Swapping residues in an antibody Fv against a bacterial four helix bundle protein

The target was a bacterial four helix bundle protein: MKITRFEDIEAWQEARKLVNMIYDAINGSEKFQRDYRLVNQIQGAAVSSMSNIAEGFSRRSNNEFIQFLFISKSSVAEVQSQLYVALDQNYISKETFEQIFNQAETVSKLDSGFIKYLQSQPNKLNKLNKHKSPNKLNKPKQLKQPK

The starting antibody Fv was: VH: DVQLQESGPSLVKPSQTLSLTCSVTGDSFGYLSWSWIRKFPGNRLEYMGYVRVGDNARYNPSLKSRISITRDTSKNQYYLDLNSVTTEDTATYYCANLSIGYWGQGTLVTVSA VL: DIVLTQSPATLSVTPGNSVSLSCRASQSVGDFLHWYQQKSHESPRLLIKFANSLLSGIPSRFSGSGSGTDFTLSINSVETEDFGMYFCQQDLVFPYTFGGGTKLEIK

Here is the predicted structure of the unmutated complex.
Amino acid sequence: MKITRFEDIEAWQEARKLVNMIYDAINGSEKFQRDYRLVNQIQGAAVSSMSNIAEGFSRRSNNEFIQFLFISKSSVAEVQSQLYVALDQNYISKETFEQIFNQAETVSKLDSGFIKYLQSQPNKLNKLNKHKSPNKLNKPKQLKQPK
Amino acid sequence: DVQLQESGPSLVKPSQTLSLTCSVTGDSFGYLSWSWIRKFPGNRLEYMGYVRVGDNARYNPSLKSRISITRDTSKNQYYLDLNSVTTEDTATYYCANLSIGYWGQGTLVTVSA
Amino acid sequence: DIVLTQSPATLSVTPGNSVSLSCRASQSVGDFLHWYQQKSHESPRLLIKFANSLLSGIPSRFSGSGSGTDFTLSINSVETEDFGMYFCQQDLVFPYTFGGGTKLEIK
Repeated sequence: MKITRFEDIEAWQEARKLVNMIYDAINGSEKFQRDYRLVNQIQGAAVSSMSNIAEGFSRRSNNEFIQFLFISKSSVAEVQSQLYVALDQNYISKETFEQIFNQAETVSKLDSGFIKYLQSQPNKLNKLNKHKSPNKLNKPKQLKQPK
Repeated sequence: DVQLQESGPSLVKPSQTLSLTCSVTGDSFGYLSWSWIRKFPGNRLEYMGYVRVGDNARYNPSLKSRISITRDTSKNQYYLDLNSVTTEDTATYYCANLSIGYWGQGTLVTVSA
Repeated sequence: DIVLTQSPATLSVTPGNSVSLSCRASQSVGDFLHWYQQKSHESPRLLIKFANSLLSGIPSRFSGSGSGTDFTLSINSVETEDFGMYFCQQDLVFPYTFGGGTKLEIK
């Protein structure tokens, strides 16, 4: 069960859920949709939490990967801060705020856990990037983008 | 290949702690997450919780302070502790990695006096 | 908690016929809905991830559809090996939850 693709990384998988929750919250509220600046900023931060994990995985060293995981964590914190704006403007309910905020916390904890893991095994990433042929049950059309 | 095997007692008395071990053979890495799921008589499945990279654990609120899920990555072992059991905790217990759909065989645990 | 309601509870079918199994979520789970098969004395077997992505090694007569709250597992031309329990499972919102199951049995 080696990581051979960035889709195998749980932090990335949970960031994908976070992105889906953000897009669903926006699509469910016309007031939210009309706040073009907040929408662009929070969608951008959510997507960055996900994309930085993927980009870090493509890098050659654990040290580079760790830097991208820290950037992912920073993007998650940005989402969490911007959720307070959405809550205070009544774009989202308290229940929706808590669900998305907790998902963001999950991503942040996984980023931290993976950073700690990589720091304990400095040459592990080079072995991960050697594996060309994934033996995973990953069938066609995992969703490529959140809706 | 990776194989998962649950182990532990098949009979536990009420008020005791149920302790199970998931042993993983093959490639198990400290970045993988492991879940515990149980199946009650009558085919109802309940997701109990997980342990993930960095020892990040999360538990079903229905089990709240009774549950602990831990790991020892040096032994490739993952543990479930469920405190203060009652006959309602009688179930088949599975360890699993849900991301790839790998489940252990399951172990039936009966709680009775 | 997100409740997944599966219907029917039992579905009797003659081999060779096609069936559809329903799973309805109490709130949107997006595409984060997965299908399992469990035969007697076996562990659950993952068939479909993300509503419609068939796992490698699963026969092509299985397919999934839906998004949000309404999901369907279809089996085209049921074979005798397909009888057993089918469960849907969501993993968008913690705690993750399973449906009550549909028993597929021979008519």

Every structure and binding outcome here is a computer prediction, not a measurement. Numbering runs sequentially along each chain. Residues labelled heavy or light belong to the antibody, and all others to the target.

At the start, heavy CDR-H1 lay against the target's N-terminus and reached Glu10, Phe114 and Tyr117. CDR-H2 met Glu14 and the helix from Lys109 to Phe114, while CDR-H3 touched Met1 and Gln13. The light chain gathered around Lys17.

1. Light F32Y changed a CDR-L1 ring that rested on Arg16, Lys17 and Asn20. Predicted affinity rose, and the swap was kept. The tyrosine touched only Lys17, the pose shifted, and some heavy chain contacts went. A hydroxyl may suit this polar patch, but the contacts did not explain the gain.

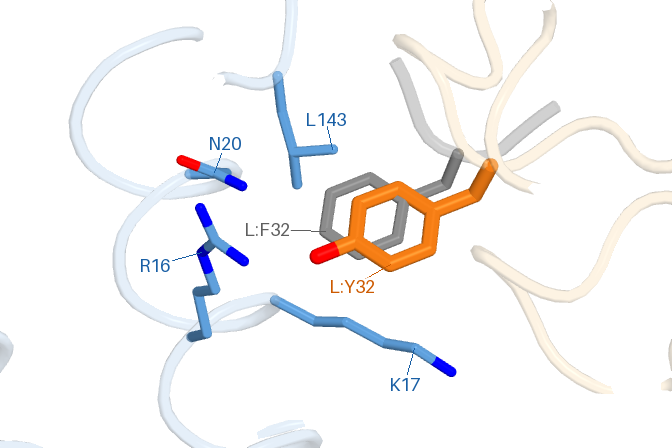
Light F32Y near target Arg16, Lys17 and Asn20, with the old side chain gray, the new one orange and target residues blue. Here and below, any dashes link polar atoms that lie close in one sampled model; only those that persist from model to model count as bonds in the text.

2. Heavy V53Q came with light S28I/S53Y. Heavy Val53 in CDR-H2 sat against Gly113 and Phe114, while neither serine had a steady contact. The variant was a far poorer predicted binder, with no reliable placement on the target. A polar glutamine may fit that greasy spot badly, though it was not tested alone.

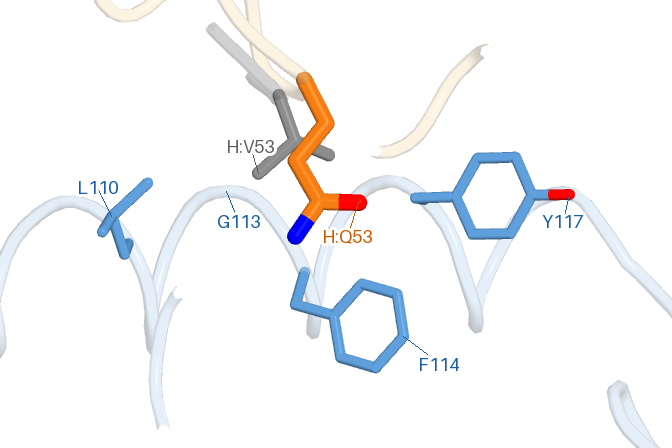
Heavy V53Q laid onto the earlier pose, near target Gly113 and Phe114.

3. Heavy S33T/V53I and light L55E followed. Heavy Ser33 hydrogen bonded to Glu10, heavy Val53 met Gly113 and Phe114, and light Leu55 had no steady partner. Predicted affinity fell. The threonine still bonded to Glu10 and the isoleucine also reached Tyr117, but heavy Tyr31 lost Phe114 and heavy Phe29 lost Lys2. The extra bulk may have displaced CDR-H1.

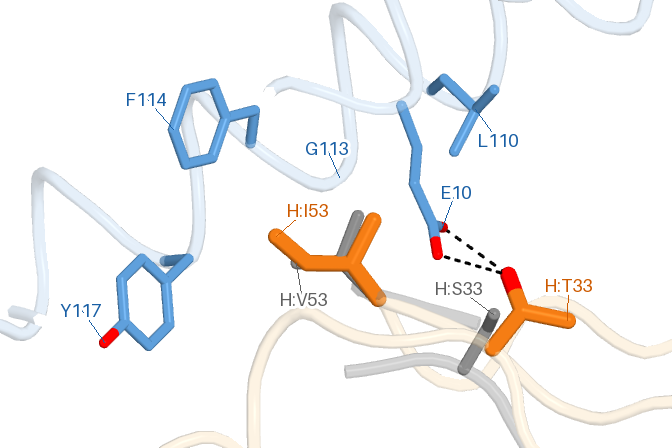
Heavy S33T/V53I with target Glu10, Gly113, Phe114 and Tyr117.

4. This round combined heavy D27L with light D31W/V93S. Heavy Asp27 grazed Met1, light Asp31 touched Lys144 in the target's tail, and light Val93 met Gln99. Predicted binding was about unchanged. The new residues only brushed Met1, Asn20 and Gln99 respectively, suggesting that these edge positions contributed little.

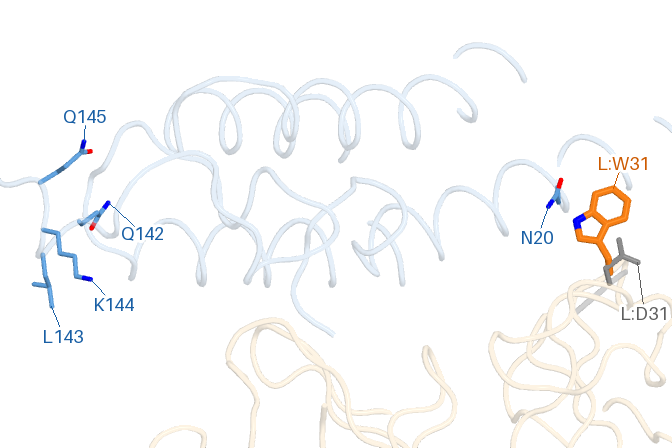
Light D31W near target Asn20 and Lys144.

5. Heavy S33Y and light Y32Q replaced a hydrogen bond partner of Glu10 and the ring against Lys17. Predicted affinity fell sharply, and no dependable pose emerged. Crowding at Glu10 or loss of the light chain ring could each be responsible.

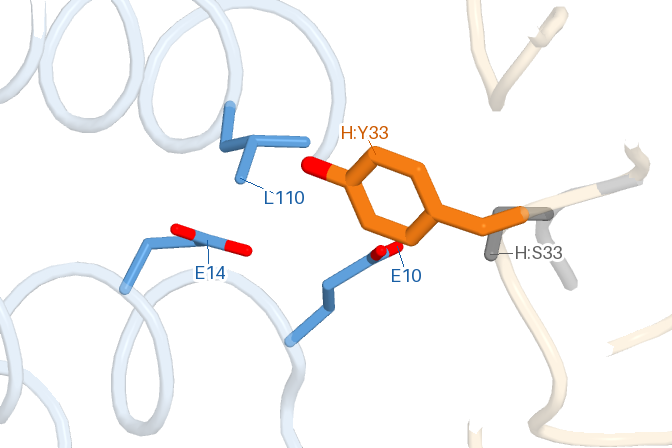
Heavy S33Y laid onto the earlier pose, near target Glu10, Glu14 and Leu110.

6. Heavy Y31H was joined by light G30P/S56Y. Heavy Tyr31 bonded to the Ile3 backbone and nestled among Ile3, Phe114 and Tyr117, whereas neither light residue had a steady contact. The set was predicted to impair binding greatly. In a shifted pose, the histidine kept only its packing with Ile3, and light Tyr56 reached the tail at Asn138 to Pro140. Losing the hydrophobic cluster probably hurt.

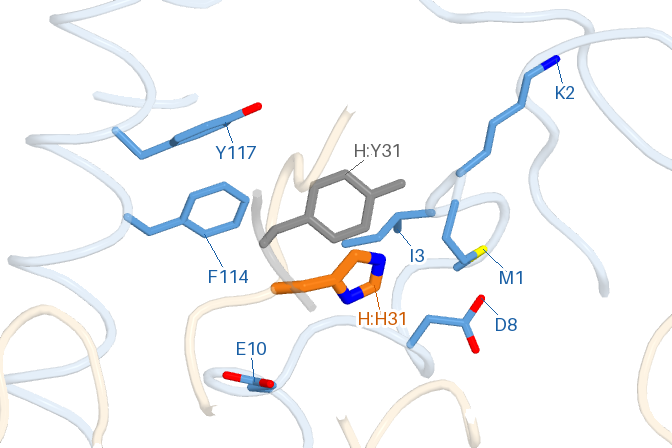
Heavy Y31H among target Ile3, Phe114 and Tyr117.

7. Heavy N56Q lengthened a CDR-H2 residue that lay against Lys109 and bonded to its backbone. This gave a poorer predicted binder. The glutamine kept both contacts, but the pose moved, heavy Arg52 lost its salt bridge to Glu14, and heavy Phe29 left Lys2. Holding the same bond with a longer arm may have pushed the antibody out of position.

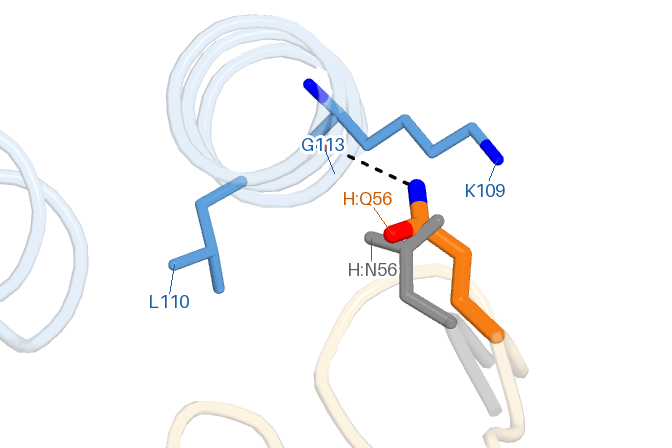
Heavy N56Q beside target Lys109, Leu110 and Gly113.

8. Heavy D27N went in with light K49Y/D91W. Heavy Asp27 skimmed Met1, framework light Lys49 had no steady partner, and light Asp91 in CDR-L3 bonded through its backbone to Lys17. Predicted affinity dropped steeply, and the complex could not be placed with confidence. A bulky tryptophan replacing an acid beside Lys17 was a plausible cause among the three.

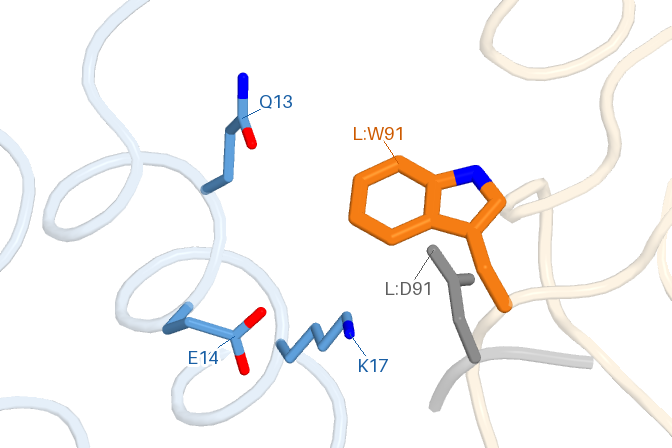
Light D91W near target Gln13, Glu14 and Lys17.

9. Heavy R58G and light L55R altered a CDR-H2 arginine bonded to Thr106 and a CDR-L2 leucine with no steady contact. The pair was predicted to impair binding severely. The glycine lost Thr106, light Arg55 formed a salt bridge with Asp8, and the pose shifted. Heavy Tyr31 lost its bond to Ile3 and heavy Arg52 its bridge to Glu14, so the new charge pair may have come at the expense of better contacts.

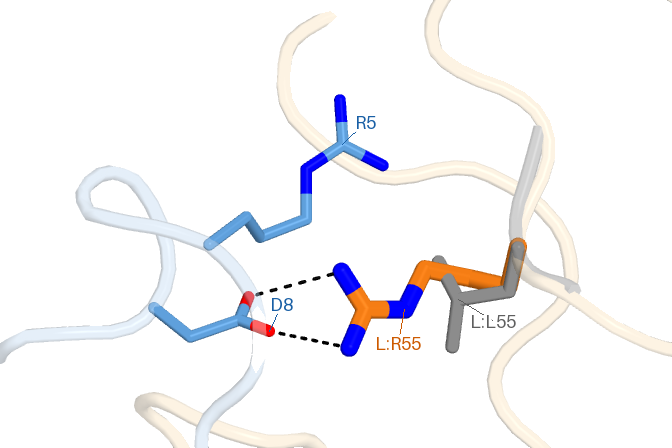
Light L55R near target Arg5 and Asp8, with the old binder laid onto the new pose.

10. Heavy Y31D and light L92Y changed the ring among Ile3, Phe114 and Tyr117 and a CDR-L3 leucine against Lys17 and Met21. A far poorer predicted binder resulted. Light Tyr92 kept the leucine's contacts and added a bond to Asp24, but heavy Asp31 retained only Ile3. As in round 6, a smaller, more polar residue at heavy 31 seemed the likely problem.

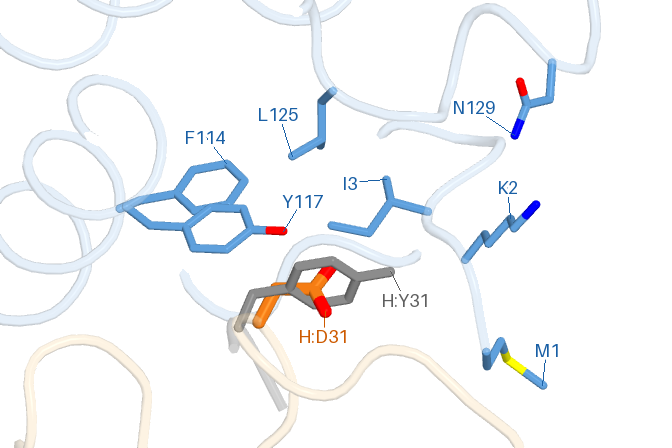
Heavy Y31D among target Ile3, Phe114 and Tyr117.

11. Light G30Y added a ring at a CDR-L1 position with no steady contact. Predicted affinity held about level, so the glycine stayed. The tyrosine met Asn20 and Asp24 and bonded to the Asn20 backbone, but the pose also shifted, perhaps offsetting those gains.

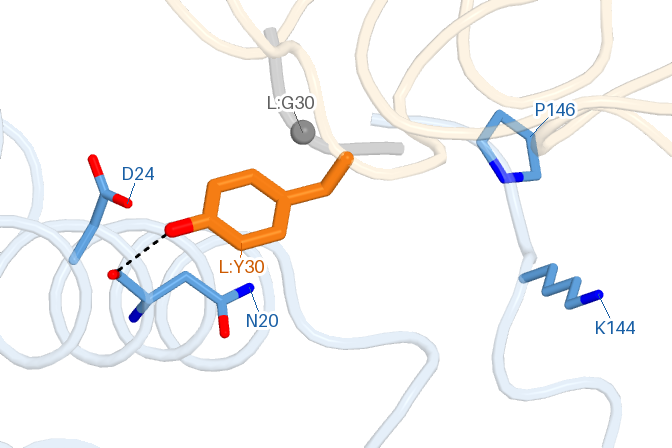
Light G30Y near target Asn20 and Asp24.

12. Heavy G30D/G101W came with light L55M. Heavy Gly30 just brushed Tyr117, and the other two had no steady contact. The trio was predicted to improve binding and became the best design so far. Heavy Asp30 settled against Tyr117, heavy Arg52 regained packing with Glu14, and heavy Ser99 bonded to Glu10. The tryptophan and methionine found no steady partner, though they may have helped indirectly, so no single swap could take the credit.

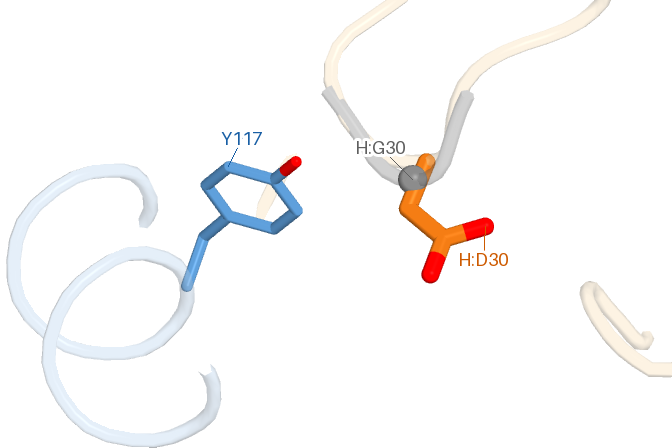
Heavy G30D beside target Tyr117.

13. Light N52Y/D91N changed a CDR-L2 residue with no steady partner and the aspartate that held Lys17 by a backbone bond and a salt bridge. Predicted affinity fell a long way. Light Asn91 kept the backbone bond but not the bridge, and light Tyr52 made no steady contact. The pose moved, and heavy Phe29 and Asp30 lost their contacts. Together with round 8, this suggested that the negative charge mattered.

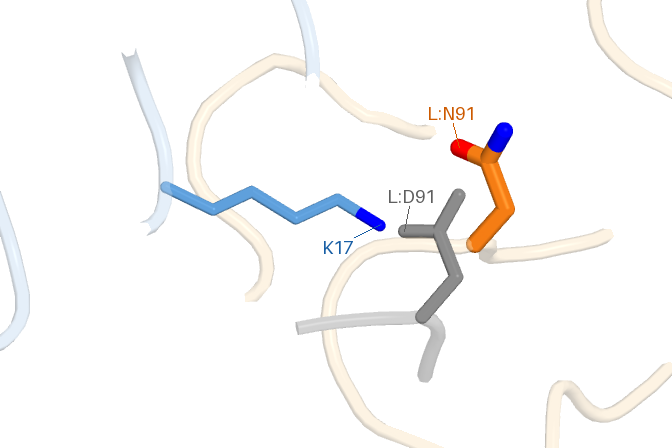
Light D91N beside target Lys17.

14. Heavy Y31I and light Y32F swapped the rings at the Ile3, Phe114 and Tyr117 cluster and at Lys17. Predicted binding hardly moved, and neither was kept. The isoleucine held all three partners, which histidine and aspartate had not, so hydrophobic character may matter more here than a ring. The phenylalanine again spanned Arg16, Lys17 and Asn20, though opposing effects of the two swaps could have cancelled.

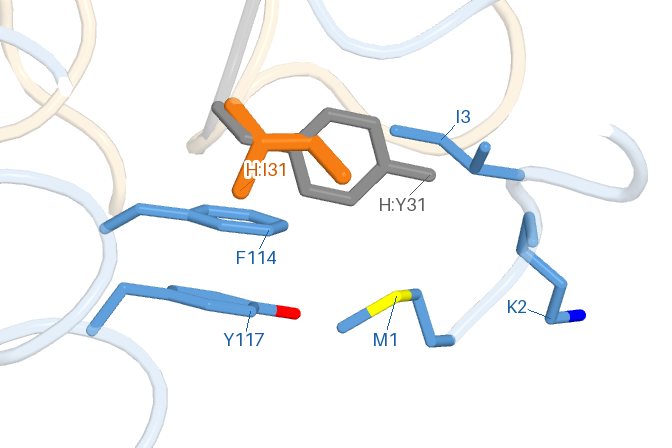
Heavy Y31I among target Ile3, Phe114 and Tyr117.

15. Heavy N56F and light G30I replaced the asparagine bonded to the Lys109 backbone and a glycine without a steady contact. This made a better predicted binder, and both were carried forward. The phenylalanine gave up the bond but covered Thr106, Lys109 and Leu110, while the isoleucine met Asn20 and Asp24. Heavy Ser28 took over from heavy Phe29 at Met1 and Lys2. Broader packing probably helped, though the two swaps were not separated.

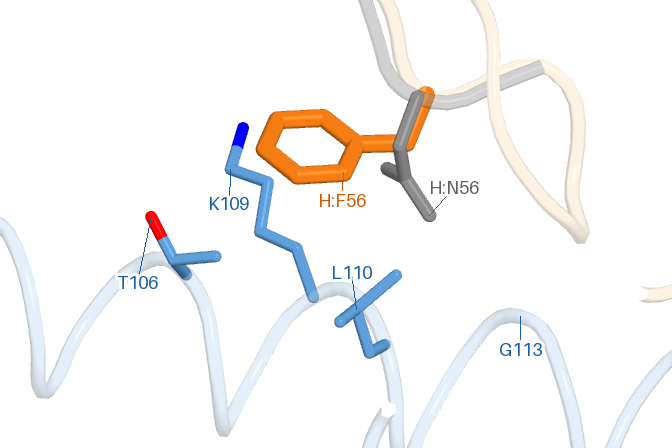
Heavy N56F near target Thr106, Lys109 and Leu110.

16. Heavy S99T added a methyl to a CDR-H3 serine that lay against Glu10 and bonded to it. Predicted affinity was essentially the same, and the serine stayed. The threonine kept the hydrogen bond, so either hydroxyl seemed adequate.

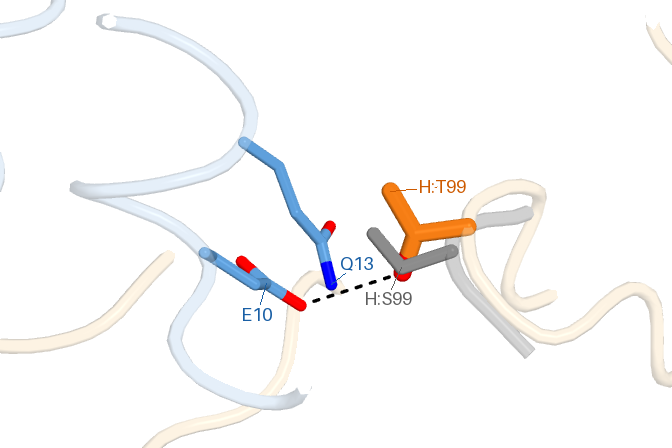
Heavy S99T near target Glu10 and Gln13.

The best design overall came from round 15 and carried heavy G30D/N56F/G101W and light G30I/F32Y/L55M. It was a far better predicted binder than the start, with a confidently modelled interface: VH: DVQLQESGPSLVKPSQTLSLTCSVTGDSFDYLSWSWIRKFPGNRLEYMGYVRVGDFARYNPSLKSRISITRDTSKNQYYLDLNSVTTEDTATYYCANLSIWYWGQGTLVTVSA VL: DIVLTQSPATLSVTPGNSVSLSCRASQSVIDYLHWYQQKSHESPRLLIKFANSLMSGIPSRFSGSGSGTDFTLSINSVETEDFGMYFCQQDLVFPYTFGGGTKLEIK

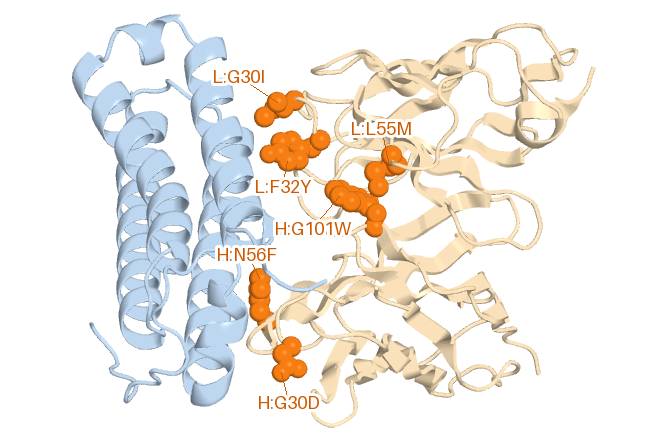
The final complex, with the target pale blue, the binder pale orange and side chains that differ from the start as orange spheres.

For this target, the predictions favor a sizeable hydrophobic residue at heavy 31 against Ile3, Phe114 and Tyr117, and a compact valine at heavy 53 by Gly113. They favor small hydroxyl side chains at heavy 33 and 99 for Glu10, with arginines at heavy 52 for Glu10 and Glu14 and at heavy 58 for Thr106. Around Lys17, they favor an aromatic ring at light 32 and aspartate at light 91, although its salt bridge was absent from the final model. Added packing from heavy Asp30, heavy Phe56 and light Ile30 accompanied the later predicted gains.

The predictions argue against small polar residues at heavy 31, a large ring at heavy 33, glutamine at heavy 53 or 56, removing the acid at light 91, and charges at light 55. Most of these warnings rest on combined swaps and remain inferences. New contacts alone were a poor guide, since several variants gained one and were still predicted to bind worse.